The target is a DUF1811 domain-containing protein from Bacillales. The site of interest spans a helical surface, where hydrophobic and charged side chains mix, and the loops beside it. The binder is a nanobody, whose CDR3 loop lies against the helices while CDR1 and CDR2 reach the target's loops.

The target's sequence is: MRYSDMNEIELVKETERLRREAKRKVNEGKFHEVNVLEQKYYFAKSYLMNPEDIEPGTVYHVHGEAGIFKVNFVRGVMAWGYVNNQHPEVAFPIGRLYRPDWSDKGDCNE

The starting nanobody is: DVQLVESGGGLVQPGGSLRLSCAASGRIFSSNAMGWFRQAPGKEREFVVAINREGNTKDAVSLEGRFTISRDNAKNTVYLQINSLRPEDTAVYYCASVSELLWDDKPDPSVVLYWGQGTLVTVSS

Co-folded model of the target and the binder:
Amino acid sequence: MRYSDMNEIELVKETERLRREAKRKVNEGKFHEVNVLEQKYYFAKSYLMNPEDIEPGTVYHVHGEAGIFKVNFVRGVMAWGYVNNQHPEVAFPIGRLYRPDWSDKGDCNE
Amino acid sequence: DVQLVESGGGLVQPGGSLRLSCAASGRIFSSNAMGWFRQAPGKEREFVVAINREGNTKDAVSLEGRFTISRDNAKNTVYLQINSLRPEDTAVYYCASVSELLWDDKPDPSVVLYWGQGTLVTVSS
């Protein structure tokens, strides 16, 4: 079943399943497979979010990326934009985007 | 190269406070939740606190809120503030990285991806 076809209860159960599988893969030392499960987890979480909470023109941090991501637009659960203002335009599931409540430097702006 | 480096351990008196630091590589810090475990002499390593990338925290209930974690994303560093120190808090404290999927499900040592070297905290009269 595709995540876009799941309701909230089904999506929550899927995130729980992914967490159990990730624990198993960590215990087996299969860290590459944990990364794949994390990608699926953030994609499932994206369907639990309101895309309108992502603001075009705003800068976000992205789980798994070292740079900053400036959103051009959101289509479905995918945010499109540029990492560090550099081409090419890329997309991330909105569930991988975050802004710390306070800032990266001791709750201060950079 | 994955590196977690703790600092700030030492000898303190009961009732005192101490702040531990853990510096992490940027890849670890950008990808993982972070946490602290400790190991007292002759005991198994146990969970203390964790913080995810969004700033949500989880602590061990048995520690009665005396342990507070925080993170500074600009410095790729997490901190552990330990208050009202007791002799039973004597342990080696380990910084740990944990998958964002596993950080808040009663983490135990088996879910840790990477460990620091540890820093010793001794609480004695």
């Amino acid at each position: 079943m595709r995540y876009s076809d799941m309701n909230e209860i089904e999506l929550v159960k899927e995130t729980e399943r992914l967490r159990r599988e990730a624990k198993r893969k960590v215990n087996e030392g299969k860290f590459h497979e944990v990364n794949v499960l994390e990608q699926k987890y953030y994609f499932a979480k994206s369907y639990l979010m309101n895309p309108e909470d992502i603001e075009p023109g705003t800068v976000y941090h992205v789980h798994g990326e070292a740079g900053i991501f400036k959103v051009n637009f959101v289509r479905g659960v995918m945010a499109w934009g540029y990492v560090n203002n550099q081409h090419p335009e890329v997309a991330f599931p909105i569930g991988r985007l975050y802004r710390p409540d306070w800032s990266d430097k001791g709750d201060c702006n950079e | 190269d994955v590196q977690l480096v703790e600092s700030g351990g030492g000898l303190v008196q009961p009732g005192g406070s101490l702040r531990l630091s853990c510096a992490a590589s940027g890849r670890i810090f950008s990808s993982n939740a972070m946490g602290w475990f400790r190991q007292a002499p002759g005991k198994e390593r146990e969970f203390v606190v964790a913080i995810n990338r969004e700033g949500n925290t989880k602590d061990a209930v048995s520690l009665e809120g005396r342990f507070t974690i925080s993170r500074d994303n600009a410095k790729n560093t997490v901190y552990l503030q330990i208050n009202s120190l007791r002799p039973e808090d004597t342990a080696v404290y380990y910084c740990a990285s944990v998958s964002e999927l596993l950080w808040d499900d009663k983490p135990d040592p088996s879910v840790v991806l990477y460990w620091g070297q540890g820093t010793l905290v001794t609480v004695s009269s």

All structures and binding outcomes here come from computation, not measurement. Residues are numbered sequentially along each chain, not by an antibody scheme. Every mutation is in the binder, and each mutant is built on and compared with the best design so far, called the working design.

Should L113Q, in CDR3, bind the target worse than the starting design? No, it is predicted to bind better, and it becomes the working design. Leucine rests against the target's V26 and F31, and glutamine does too. The contacts alone don't explain the gain, though a polar amide may suit a position that is partly exposed to water.

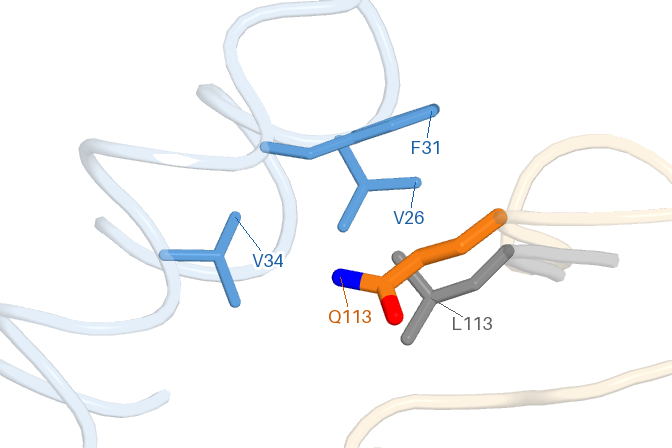
L113Q beside the target's V26, F31 and V34, with the old side chain gray, the new one orange and target residues blue. The close-ups each come from a single predicted structure, whose polar contacts are dashed; the discussion ignores those that don't recur across predictions.

Could D105Y, also in CDR3, boost affinity? Yes, the prediction is stronger binding, and the mutation is kept. Aspartate has no steady partner, whereas tyrosine lies against the target's K23, plausibly using its ring to cover the lysine's hydrocarbon stem. The binder's S110 also gains a hydrogen bond to K23, while the backbone of its L101 loses one to the target's R19.

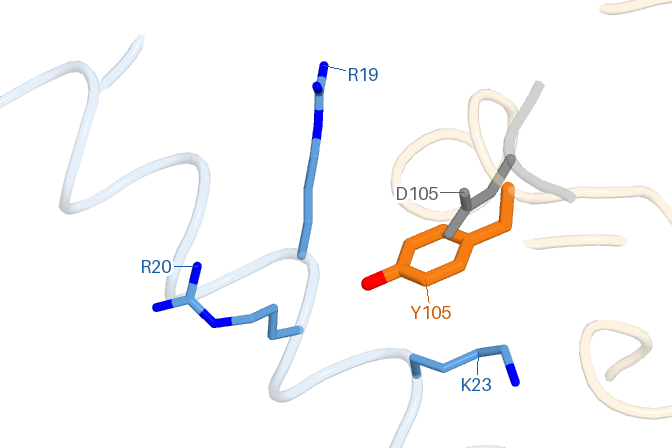
D105Y with the target's R19, R20 and K23.

Does S30T, in CDR1, leave the target more firmly bound? No, the modelled grip is about the same, so serine stays. Both residues touch the target's G64 and E65 and form a backbone-to-backbone hydrogen bond with G64. Threonine also reaches the target's A66, to no evident benefit.

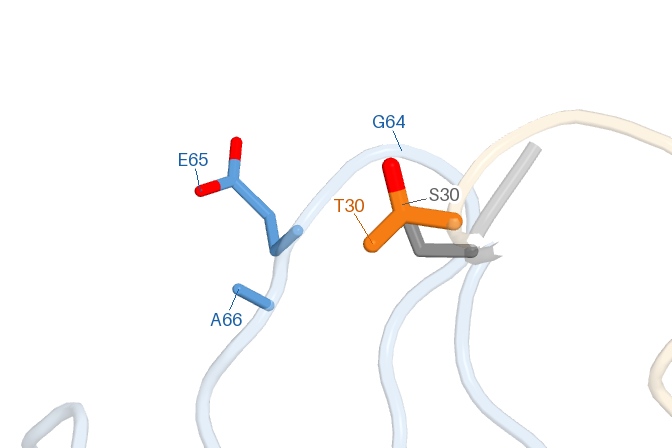
S30T with the target's G64, E65 and A66.

Is L101F, in CDR3, an improvement? No, it is a large predicted regression, and it is dropped. Leucine nestles among the target's R19, A22, L37, E38 and Y41. With phenylalanine, the binder cannot be placed reliably, so there are no new contacts to read. A rigid ring may fit this helical pocket poorly.

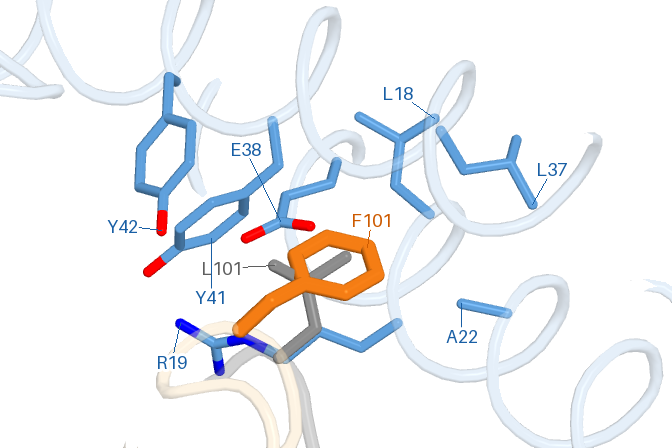
L101F amid target residues including A22, L37 and Y41.

Should we expect N32R, in CDR1, to bind worse than the working design? Yes, it is predicted to be worse, so asparagine stays. Asparagine only grazes the target's E38, and arginine forms a salt bridge with it. But the binder shifts: its S30 gains hydrogen bonds to the target's Y98 and loses the backbone bond with G64, while its R53 loses a bond to the target's V62. The rearrangement may cost more than the charge pair returns.

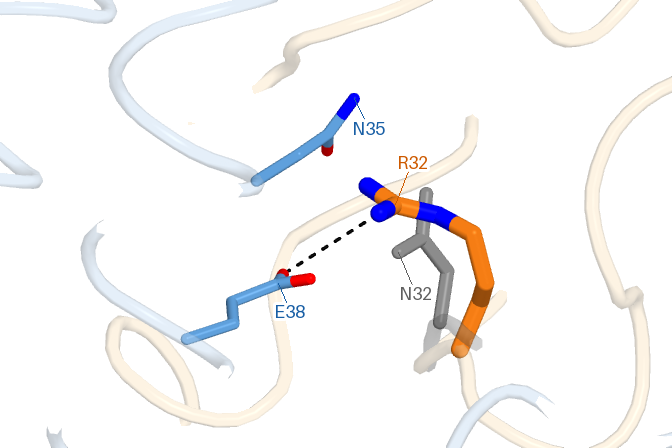
N32R with the target's N35 and E38.

Could S110V, in CDR3, strengthen binding? No, computed binding falls sharply, and serine is retained. Serine hydrogen-bonds to the target's K23, which valine's side chain cannot do, and the mutant has no dependable placement on the target. Losing a polar group, or crowding the loop with a branched side chain, may be responsible.

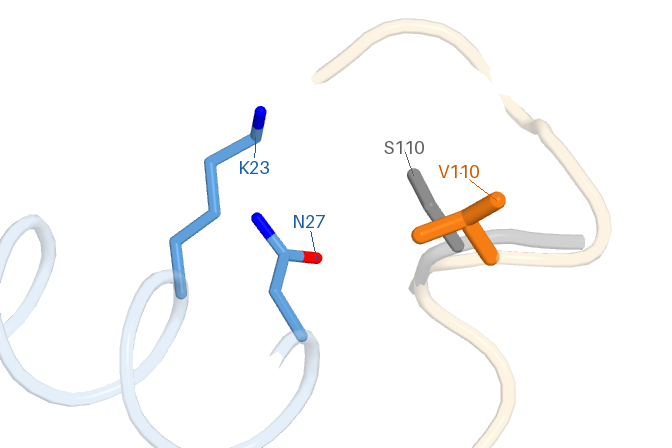
S110V with the target's K23 and N27.

Is the target held more firmly with L102F, in CDR3? No, far less firmly in the prediction, so leucine remains. It lies along a target helix, against A22, K23 and V26. The phenylalanine mutant yields no trustworthy model of the complex, perhaps because the ring is too bulky to sit so close to the helix.

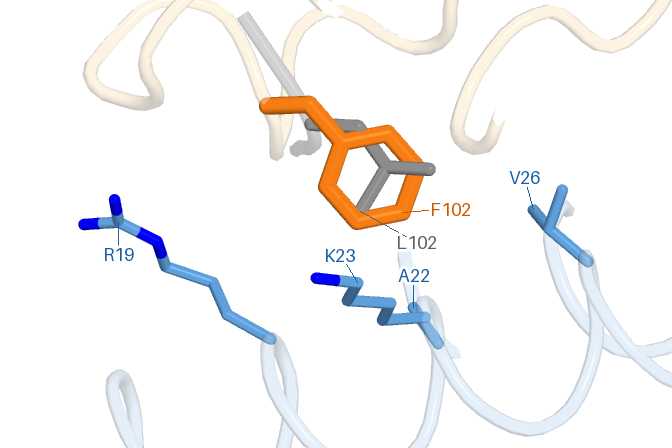
L102F with the target's R19, A22, K23 and V26.

Does Q113I improve on the working design? No, it is a predicted step back, and glutamine stays. Both side chains touch the target's F31, so the contacts offer no explanation. The result does fit the idea that this CDR3 position prefers a polar side chain to a purely hydrophobic one.

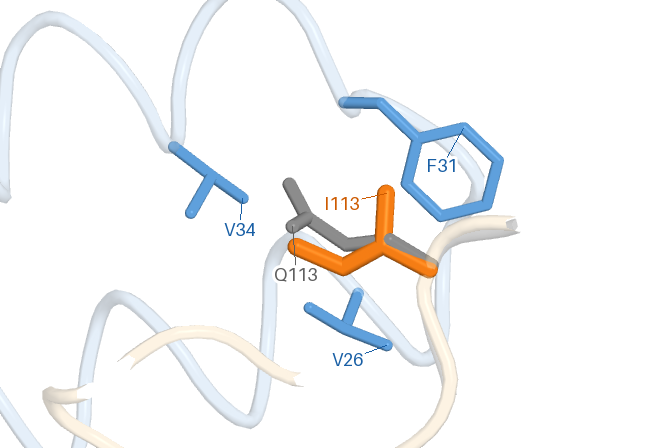
Q113I with the target's V26, F31 and V34.

Would L102I be expected to weaken binding? Yes, the mutant is predicted to be far worse and is set aside. Isoleucine meets the target's A22, K23 and V26 just as leucine does, but the binder sits differently. Since the two residues are the same size, shape probably matters: isoleucine branches closer to the backbone.

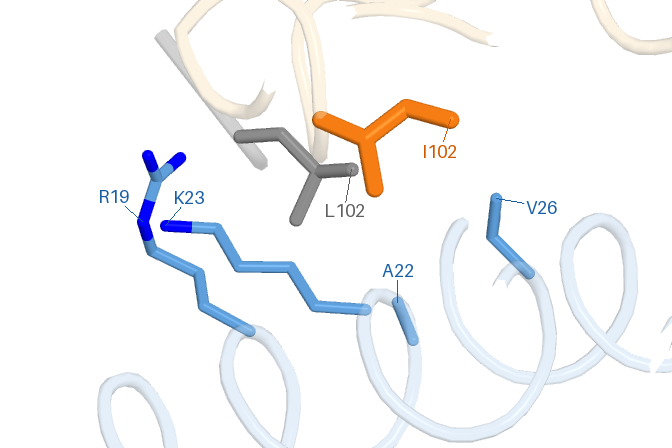
L102I with the target's R19, A22, K23 and V26.

Could E54A, in CDR2, raise affinity? No, predicted binding stays level, and glutamate is retained. It only brushes the target's H63 and D101, and alanine makes no lasting contact. The acidic side chain appears to contribute little in this design.

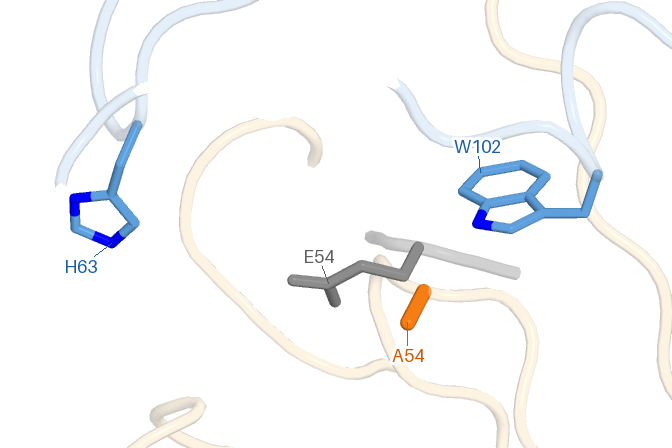
E54A with the target's H63 and W102.

Does R53W, next door in CDR2, give a firmer hold? Yes, the modelled hold is firmer, and tryptophan joins the working design. Arginine touches the target's H63 and Y98 and hydrogen-bonds to Y98 and the backbone of V62. Tryptophan gives up those bonds but lies against the target's H61, H63 and Y98. Its broad ring plausibly suits this aromatic patch well enough to outweigh the loss.

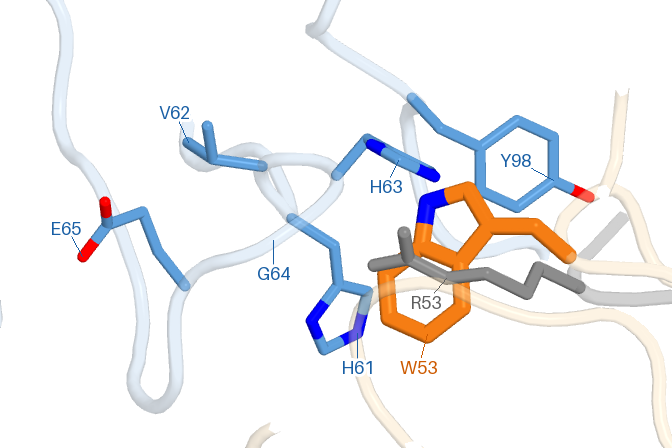
R53W among target residues including H61, V62, H63 and Y98.

Is E100P, in CDR3, a step forward? Yes, it is a predicted improvement and is carried forward. Glutamate skims the target's E38, Y42 and H63, whereas proline settles against E38 and H63. Removing a negative charge near E38 may help, as may stiffening the loop. CDR1 adjusts too: the binder's R27 now meets the target's G64, and its S30 trades its earlier G64 contacts for hydrogen bonds to the backbone of G64 and E65.

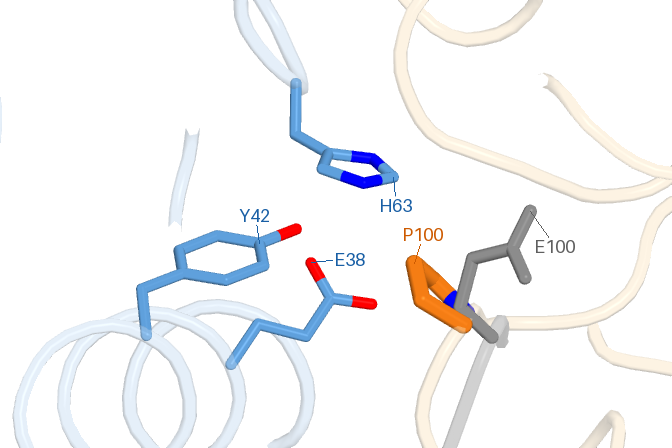
E100P with the target's E38, Y42 and H63.

Should the L101M mutant bind less well than the working design? Yes, it is computed to be worse, so leucine stays. Both side chains contact the target's L18, R19, A22, L37, E38 and Y41, which leaves the loss unexplained by contacts. Flexible, unbranched methionine may fill the pocket less snugly.

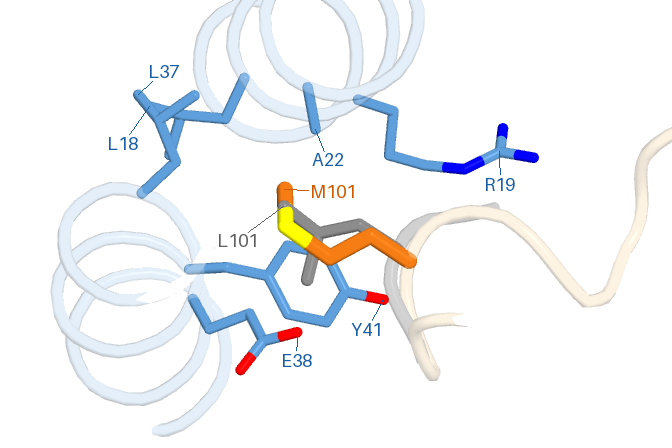
L101M with the target's L18, R19, A22, L37, E38 and Y41.

Might D104S, in CDR3, boost binding? No, binding is expected to stay about level, and aspartate remains. Its salt bridge to the target's R19 in the starting design is by now only a glancing contact, and serine's contact is just as light. The binder's L101 loses touch with the target's L18, without a clear cost.

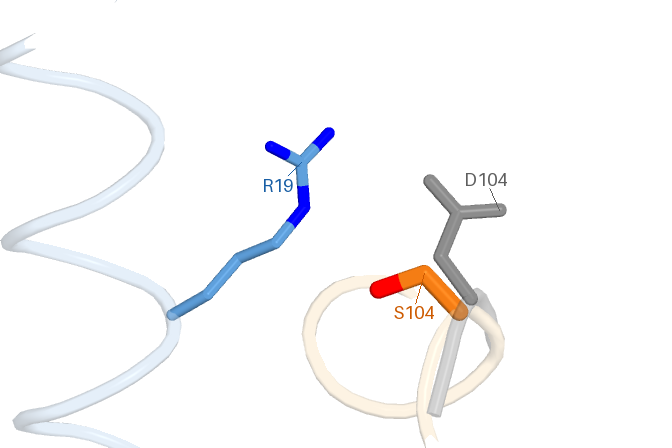
D104S with the target's R19.

Does S110N tighten the hold on the target? No, it is predicted to be about as firm, so serine is kept. In this design either residue only grazes the target's K23, V26 and N27. Asparagine being tolerated where valine earlier was not suggests that a small polar residue suits the spot.

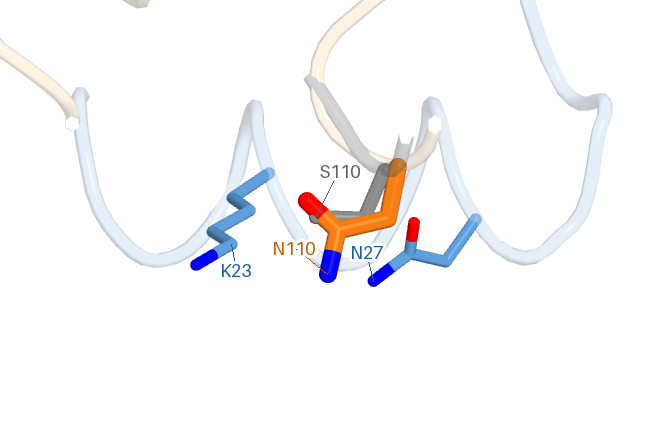
S110N with the target's K23 and N27.

Is Q113L, which restores the starting residue, an improvement now? No, it is a large predicted regression, and glutamine stays. Leucine touches the target's V26 and V34 as well as F31, glutamine's partner, while over in CDR1 the binder's S30 loses its hydrogen bond to the target's G64 backbone. The added hydrophobic contact may come at the expense of the fit elsewhere.

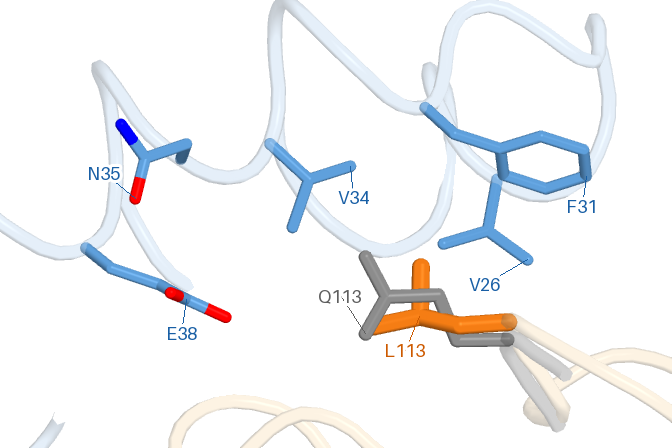
Q113L near target residues including V26, F31 and V34.

Should L101Y be expected to bind worse? Yes, far worse by prediction, and it is discarded. Leucine occupies the pocket around the target's A22, L37 and Y41, but tyrosine ends up against the target's F31, with the binder in a different orientation. As with phenylalanine, the pocket seems unable to accept an aromatic ring.

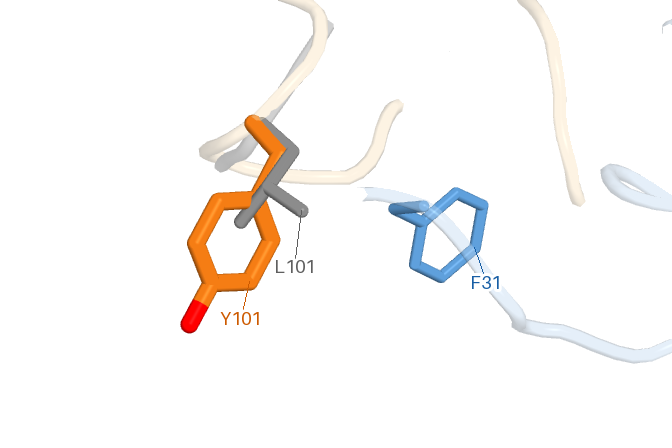
L101Y with the target's F31, the old binder overlaid on the new pose.

Could E54Y increase affinity? No, predicted binding drops, so glutamate stays. In the current working design, glutamate lies against the target's Y98 and shares a backbone-to-backbone hydrogen bond with the target's D101. Tyrosine keeps the Y98 contact but loses the bond. Alanine was tolerated earlier, so the trouble may be a bulky ring displacing the backbone rather than the loss of charge.

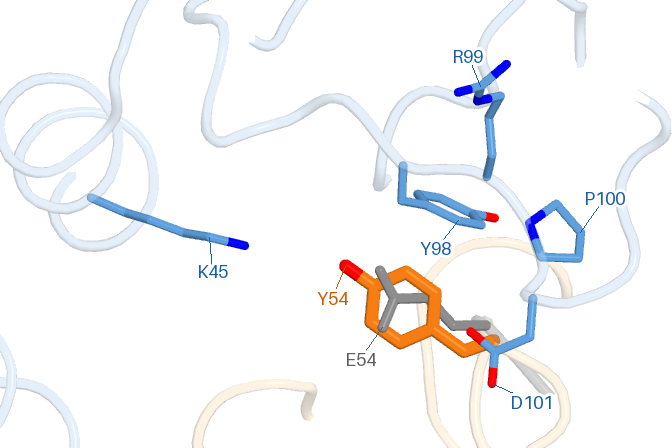
E54Y near target residues including Y98 and D101.

Does P100K leave the target more firmly bound? No, it is modelled as far less firmly bound, and proline is retained. Proline sits against the target's E38 and H63, while lysine reaches Y41, Y42 and H63 and hydrogen-bonds to the histidine. Meanwhile the binder's S31 loses its backbone bond to H63, and its L101 loses contact with the target's L18. A long, flexible residue may unsettle a loop shape that proline supports.

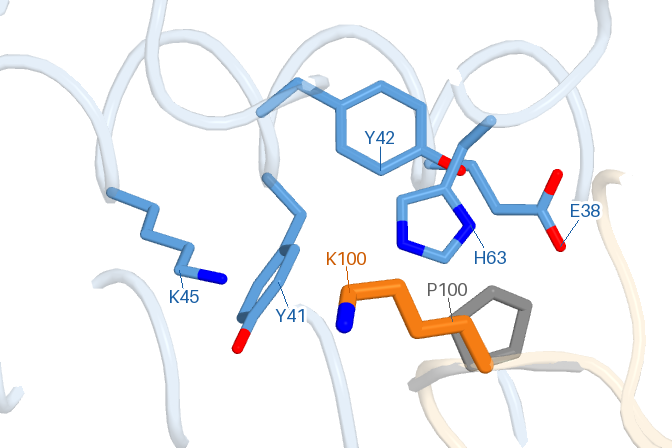
P100K with the target's E38, Y41, Y42, K45 and H63.

The best design overall carries R53W, E100P, D105Y and L113Q. It is predicted to bind far better than the starting nanobody, and its interface is modelled with confidence.

Its sequence is: DVQLVESGGGLVQPGGSLRLSCAASGRIFSSNAMGWFRQAPGKEREFVVAINWEGNTKDAVSLEGRFTISRDNAKNTVYLQINSLRPEDTAVYYCASVSPLLWDYKPDPSVVQYWGQGTLVTVSS

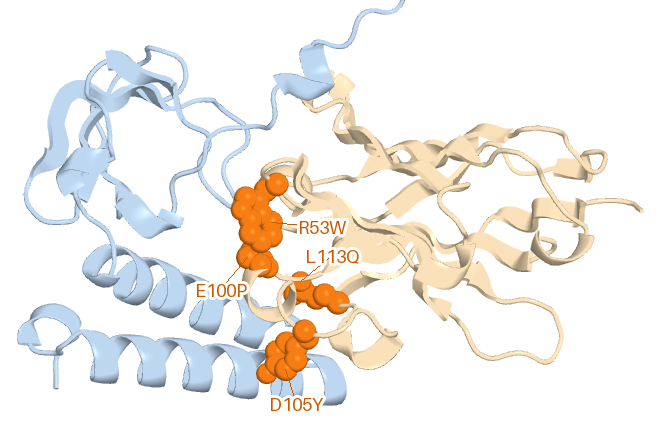
The final complex, with the target pale blue, the binder pale orange and the side chains that differ from the start as orange spheres.

On the target's helices, the predictions favor leucine at binder positions 101 and 102. The first fills the pocket formed by the target's L18, R19, A22, L37, E38 and Y41, and the second lies along A22, K23 and V26. Around them, the favored residues are proline at 100 against the target's E38 and H63, tyrosine at 105 over its R19 and K23, glutamine at 113 beside its F31, and a small polar residue at 110. The binder's S99 and Y114, both untested, add a hydrogen bond to E38 and further contact with F31.

On the target's loops, the predictions favor tryptophan at binder position 53 against H63 and Y98, with the binder's S30, S31 and E54 keeping their hydrogen bonds. They count against aromatic rings or methionine at binder position 101, phenylalanine or isoleucine at 102, leucine or isoleucine at 113, valine at 110, tyrosine at 54, and long positive side chains at 32 or 100. Above all, they favor side chains that fit the local shape while preserving the hold on both helices and loops, since an added salt bridge or hydrophobic contact can accompany a weaker predicted interface.